The starting design is a helical minibinder of 90 residues that lies against the group 3 truncated hemoglobin ctb from Alphaproteobacteria. Every structure and change in binding described here is computed, not measured.

Target: MTPDRSPRADITRSDIRSLLTLFYARVRADETIGPIFRHHIGDDDATWAVHLAKIEDFWANVMLRDRAYQGNPMQTHLGMPEIKSHHFDVWLTLFEQTAQEVLSPDKAKLFDLMARRIGQSLLMGMQRVYSGQVPNLG

Starting design: SKEEAEEELRRLLKELIPELRALKKKLIKEGYSEKEIKMILHFKAFLFFPVYMPDEAQNQDGFNAFMEFVSNEIDIDLSEVGPSQALLYL

This is the structural model for those sequences.
Amino acid sequence: MTPDRSPRADITRSDIRSLLTLFYARVRADETIGPIFRHHIGDDDATWAVHLAKIEDFWANVMLRDRAYQGNPMQTHLGMPEIKSHHFDVWLTLFEQTAQEVLSPDKAKLFDLMARRIGQSLLMGMQRVYSGQVPNLG
Amino acid sequence: SKEEAEEELRRLLKELIPELRALKKKLIKEGYSEKEIKMILHFKAFLFFPVYMPDEAQNQDGFNAFMEFVSNEIDIDLSEVGPSQALLYL
């Protein structure tokens, strides 16, 4: 358990919910990444509400140190060769812009820093697999 | 201090490995396939790295070393699993 040395911004679940509600409305409408999410999640609002609740729990774990986050069963893992680095760039840009609109500047900076670190890890994981050493199981 | 940060990281890693081993055992008992088990364990280890590993490790070499270390400690090869589905759950 490593203490967070960042300024105390008093992030709440309400902050997370407000951010994710607007962010994923924008993701679903985006011409670049929206189709990817619609293909794998669907267009039904009830299905999205369930999905967003899981995402909220993830961000609560990351930002509030709530270790109760449960791993989701990954029943469908068709592989996602359509996910490229520019899709992450669009995702990160929307996330940063939405956080700046919804949250105070200090809170938005904390979310942006964490999202960027997670995004870099996604790219590092892709490079490890796609540099040709190991079969892709997903 | 640097020494305090290294001790805290060591403590967190000592917590992570037993959690993954316990989860692996649970998933085997519940009848998950080897592929599903690898994906679940990979996802948890993958998320630990950007959140808890120190800034100087936040690069390709650090990521590779971390994943190899975890794979060895929990006796399952996580190198075959990509993070492609993670974007859907962020």

The binder's second and third helices, with the loop between them, follow the target helix from R117 to R128, and binder D55 forms a salt bridge with target R117. At the binder's C-terminus, L87, L88 and L90 settle among the target's aromatic F37, F58, F88 and W91. Each mutant is built on the baseline, the best design so far, and all replacements are in the binder.

## Mutant 1

Next to the baseline, the mutant with F43→E and N59→I is predicted to bind far worse. In the second helix, F43 rests on target M74, while loop residue N59 only grazes target M124. The mutant cannot be placed reliably, so its contacts are unknown. A charge facing methionine is a plausible cost, though the replacements are not tested separately.

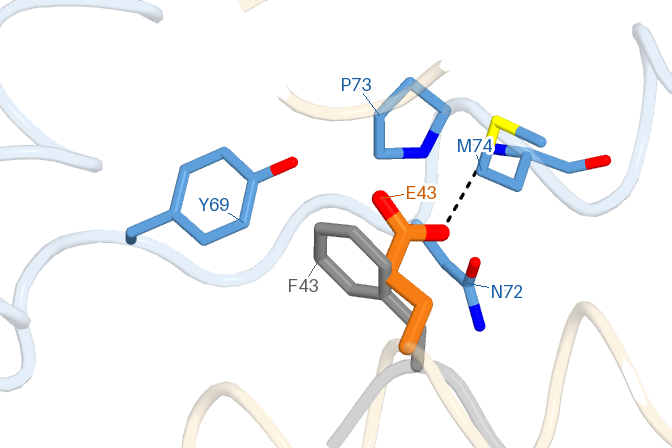
F43→E near target P73 and M74, with the old side chain gray, the new one orange and target residues blue. Only one of the repeated predictions is pictured each time, with dashes for its possible hydrogen bonds; the text follows the consensus of the predictions, so the two can differ.

## Mutant 2

Predicted binding strength with M39→T and P50→V seems about level with the baseline. T39 reaches target T76, where methionine has no stable partner. V50 keeps proline's backbone hydrogen bond to target R117 and its contact with I118, but no longer presses against R117 or S121. The binder shifts, and neither replacement is kept.

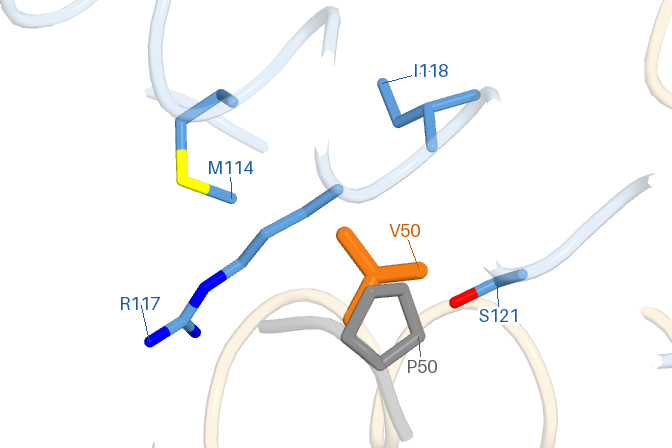
P50→V beside target R117, I118 and S121.

## Mutant 3

Consider E15→L with P83→E, which tends to leave modelled binding alone. Position 15, in the first helix, makes no lasting contact either way. In the loop before the last helix, E83 stays against target G125 and trades M126 for L122, apparently an even exchange. The baseline stands.

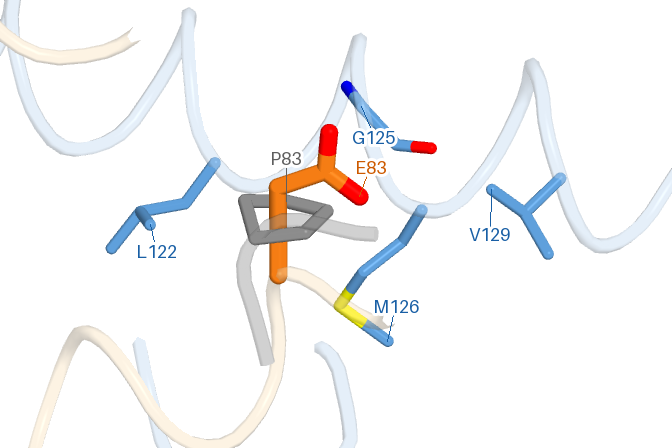
P83→E among target L122, G125 and M126.

## Mutant 4

Against the baseline, the mutant with K35→M and P50→H is expected to bind worse. K35 hydrogen-bonds to the backbone of target L137, which a methionine side chain cannot do, and P50 fits against target R117, I118 and S121. No dependable pose emerges for the mutant. Histidine may be too bulky so close to the target helix.

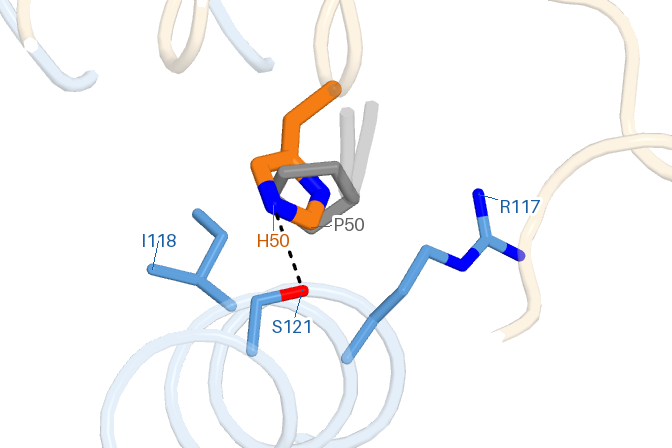
P50→H beside target R117, I118 and S121.

## Mutant 5

Computed binding strength with E36→I and F63→L seems lower than the baseline's. F63, in the third helix, spans target M124, G125 and R128, whereas leucine reaches only M124. E36 has no firm partner, and I36 merely brushes target L78. The pose shifts, and losing the ring's broad surface may be part of the cost.

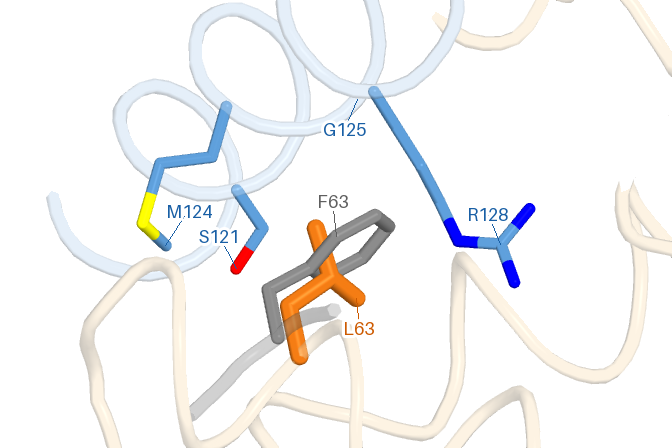
F63→L facing target M124, G125 and R128.

## Mutant 6

Consider E68→D, which tends to improve predicted binding. Glutamate at this third-helix position hardly meets target R128, but aspartate forms a salt bridge with it, and binder N64 adds a backbone hydrogen bond to the same arginine. The charge is unchanged, so the shorter side chain probably positions it better. Although binder K35 lets go of target L137, this mutant becomes the baseline.

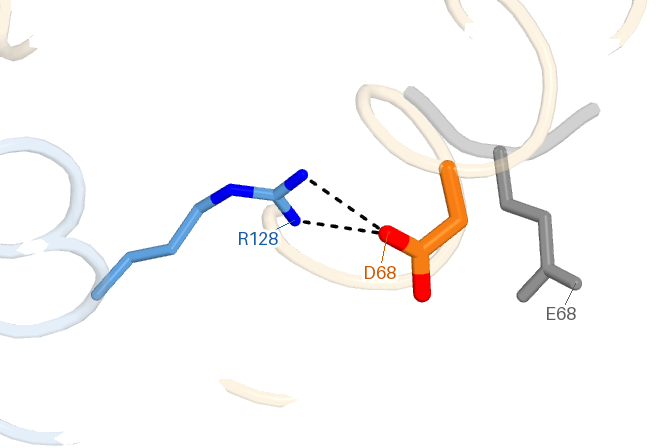
E68→D beside target R128.

## Mutant 7

Next to the baseline, the mutant with L47→T and L90→I is predicted to bind better. T47, in the second helix, touches target F58 as leucine does. The terminal I90 stays against target F58 and W91 and leaves I118, while its backbone now hydrogen-bonds to Y24 as well as W59. Isoleucine may seat the chain end more favorably, but the gain belongs to the pair, and both carry forward.

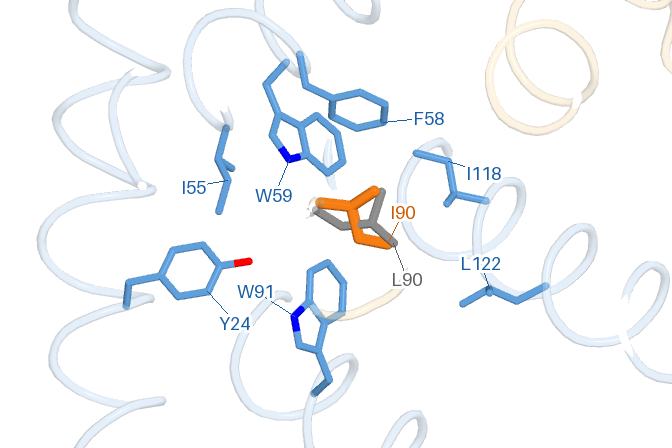
L90→I among target Y24, F58, W59 and W91.

## Mutant 8

Modelled binding strength with L87→S and I90→E seems lower than the baseline's. L87 nestles among target I83, F88 and W91, while serine only skims L122. E90 retains target F58 but loses W91 and the hydrogen bonds to Y24 and W59, and the binder shifts. This largely aromatic pocket appears to suit nonpolar side chains better.

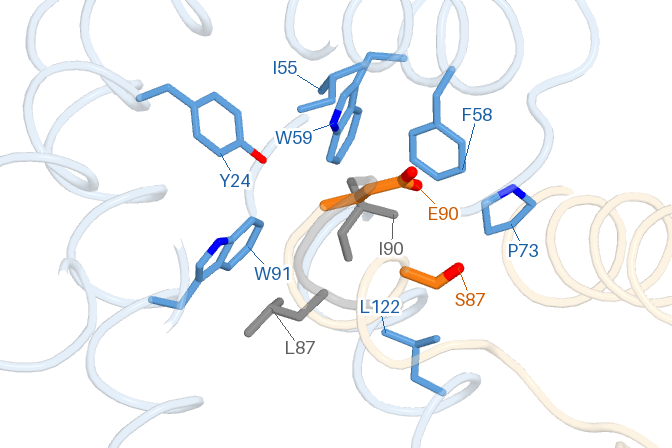
I90→E and L87→S near target Y24, F58, W59, W91 and L122.

## Mutant 9

Consider E8→Q, which leaves predicted binding about where it is. Neither residue at this first-helix position holds a consistent target contact here, which probably explains why removing the charge matters little. E8 stays.

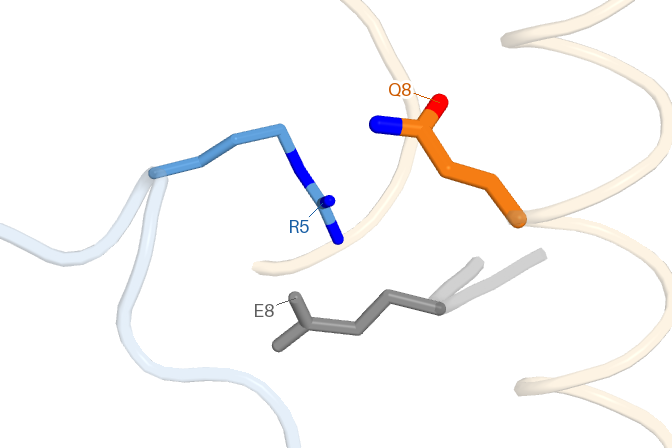
E8→Q near target R5, with the old binder laid onto the new pose.

## Mutant 10

Compared with the baseline, the mutant with M39→Q and Q60→P is expected to bind worse. Q39 gives up methionine's contact with target T76. In the third helix, P60 still touches target M124 but loses Q127 and glutamine's hydrogen bond to the M124 backbone, since proline has no donor. Either replacement could be responsible.

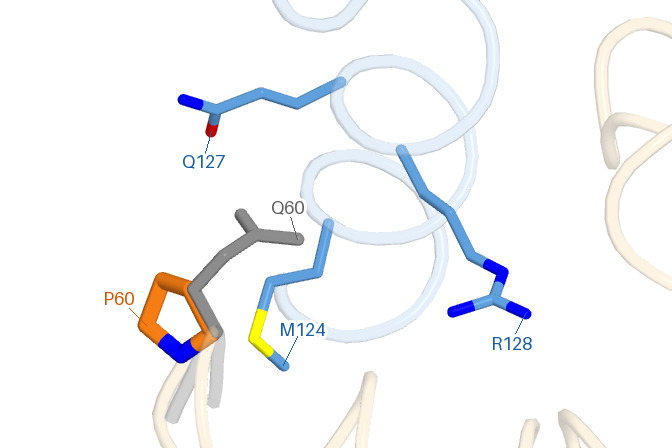
Q60→P beside target M124, Q127 and R128.

## Mutant 11

Computed binding strength with M53→L seems level with the baseline. This loop residue hydrogen-bonds to target R117 through its backbone, and leucine does the same, so the side chain probably contributes little. M53 stays.

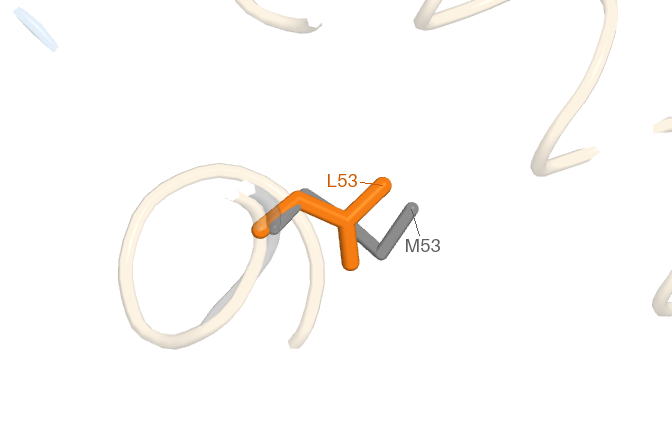
M53→L, with no target residue close enough to be drawn.

## Mutant 12

Consider D55→E with P83→I, which tends to leave predicted binding alone. The longer E55 loses the salt bridge to target R117. Isoleucine covers target L122, G125 and M126 just as proline does, and binder F63 and S84 pick up contacts with target S121 and I83, respectively. These may offset the lost bridge. Neither replacement is kept.

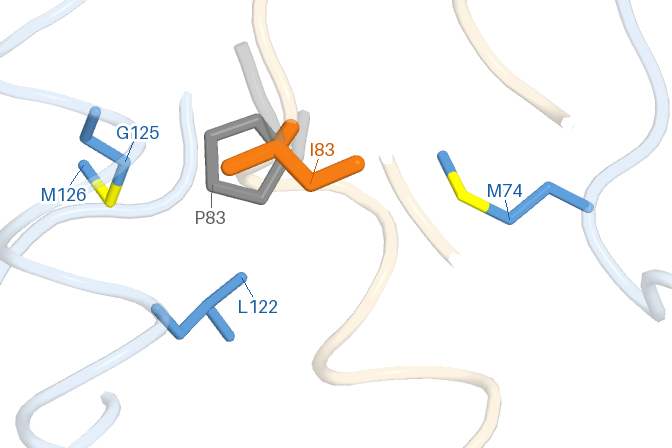
P83→I among target L122, G125 and M126.

## Mutant 13

Next to the baseline, the Y32→K mutant is predicted to bind about equally well. The loop tyrosine leans on target P73, while lysine finds no regular partner, suggesting that this contact is dispensable. The baseline keeps Y32.

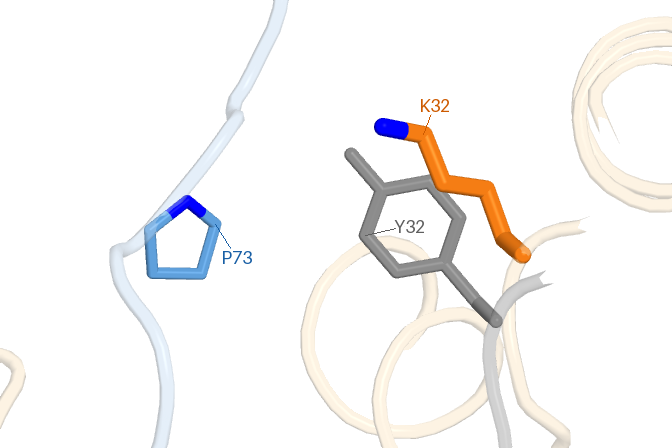
Y32→K near target P73.

## Mutant 14

Modelled binding strength with I40→Y seems level with the baseline. Both side chains reach from the second helix to target P73. New contacts elsewhere, including a hydrogen bond from binder Q85 to the backbone of target G79, bring no evident benefit, and the tyrosine is not adopted.

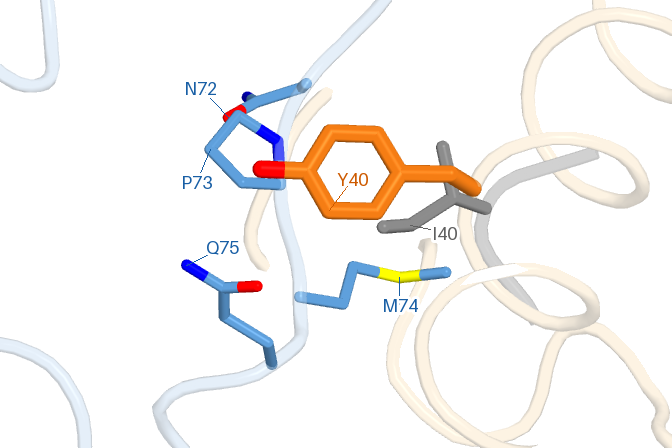
I40→Y along target N72, P73, M74 and Q75.

## Mutant 15

Consider E80→K, which has little effect on predicted binding. The loop glutamate has no settled contact and lysine only grazes target V129, so the position is probably too peripheral for a charge reversal to count. E80 stays.

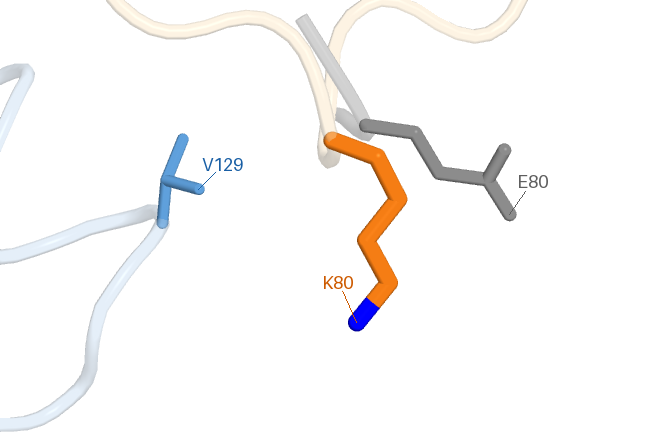
E80→K near target V129.

## Mutant 16

Against the baseline, the mutant with I40→T and P50→G is predicted to bind far better. T40 keeps target P73 and adds a hydrogen bond to the M74 backbone. G50 sheds proline's side-chain contacts but retains the backbone hydrogen bond to target R117. Binder L27, K35 and E36 gain contacts with target P73, T76 and Q75, respectively.

A hydroxyl suits the exposed backbone of a loop, and glycine may let the second helix settle closer, though their shares cannot be separated. Both enter the baseline.

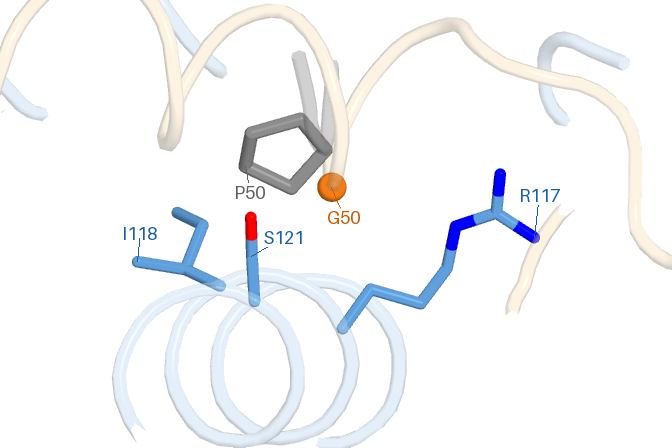
P50→G beside target R117, I118 and S121.

## Mutant 17

Computed binding strength with E36→D and L88→F seems about level with the baseline. D36 preserves the hydrogen bonding to target T76 but lies less snugly against it. F88 adds target M80 and I83 to leucine's I36, F37 and H40, while binder L87 loses target I83 and H87. The ring may simply take over space from its neighbor. Neither replacement is kept.

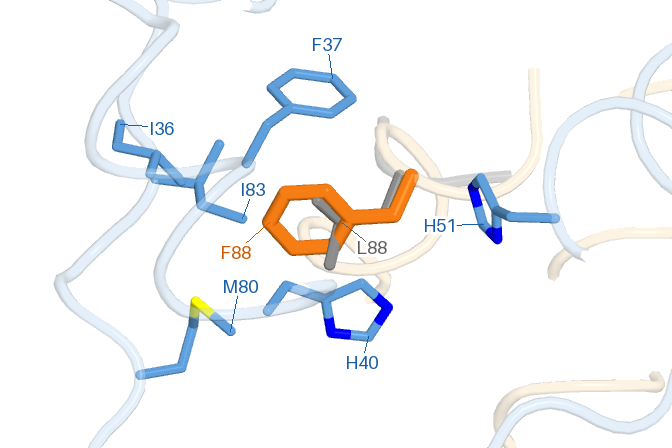
L88→F among target I36, F37, H40, M80 and I83.

## Mutant 18

Consider F46→L with G82→D, which tends to improve predicted binding. In the second helix, L46 keeps phenylalanine's contacts with target S121 and L122. The loop glycine scarcely reaches the target, whereas D82 lies against target Y130 and hydrogen-bonds to it. That bond is a plausible source of the gain, though the smaller leucine may also help the fit. Both are kept.

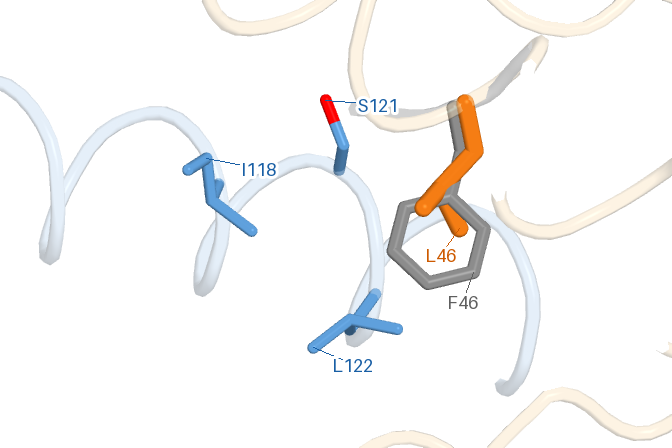
F46→L beside target I118, S121 and L122.

## What the predictions favor

The best design is mutant 18, predicted to bind far better than the start, with a confidently modelled interface. It carries I40→T, F46→L, L47→T, P50→G, E68→D, G82→D and L90→I.

Final design: SKEEAEEELRRLLKELIPELRALKKKLIKEGYSEKEIKMTLHFKALTFFGVYMPDEAQNQDGFNAFMDFVSNEIDIDLSEVDPSQALLYI

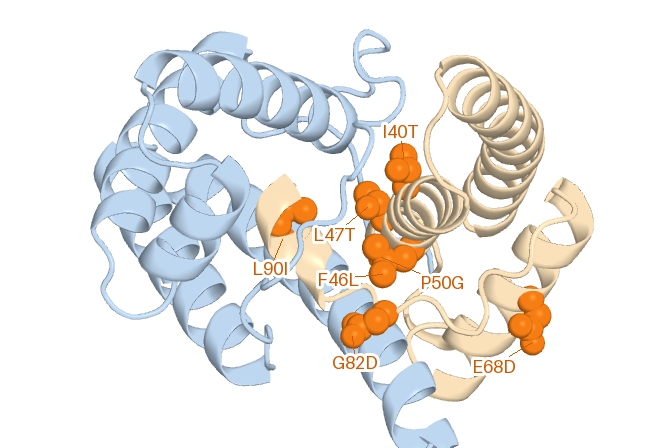
The final complex, with the target pale blue, the binder pale orange and side chains that differ from the start as orange spheres.

The predictions favor a nonpolar binder C-terminus, with L87, L88 and I90 among the target's aromatic residues and the terminal backbone bonded to target Y24 and W59. Along the binder's second helix, they favor F43 against target M74 and modest side chains at 46 and 47. They also favor a small hydrogen-bonding residue at 40, facing the target loop, together with glycine at 50, facing the target helix.

That helix, from target R117 to Y130, is best met by the binder's F63 ring, a hydrogen-bond donor at 60 and short acids: D55 for target R117, D68 for R128 and D82 for Y130. Of the gains, only D68 is isolated, so the others rest on paired replacements.

The losses also come in pairs, and they argue against charge at binder positions 43 and 90, a small polar residue at 87, a bulky ring at 50, proline at 60 and a smaller side chain at 63.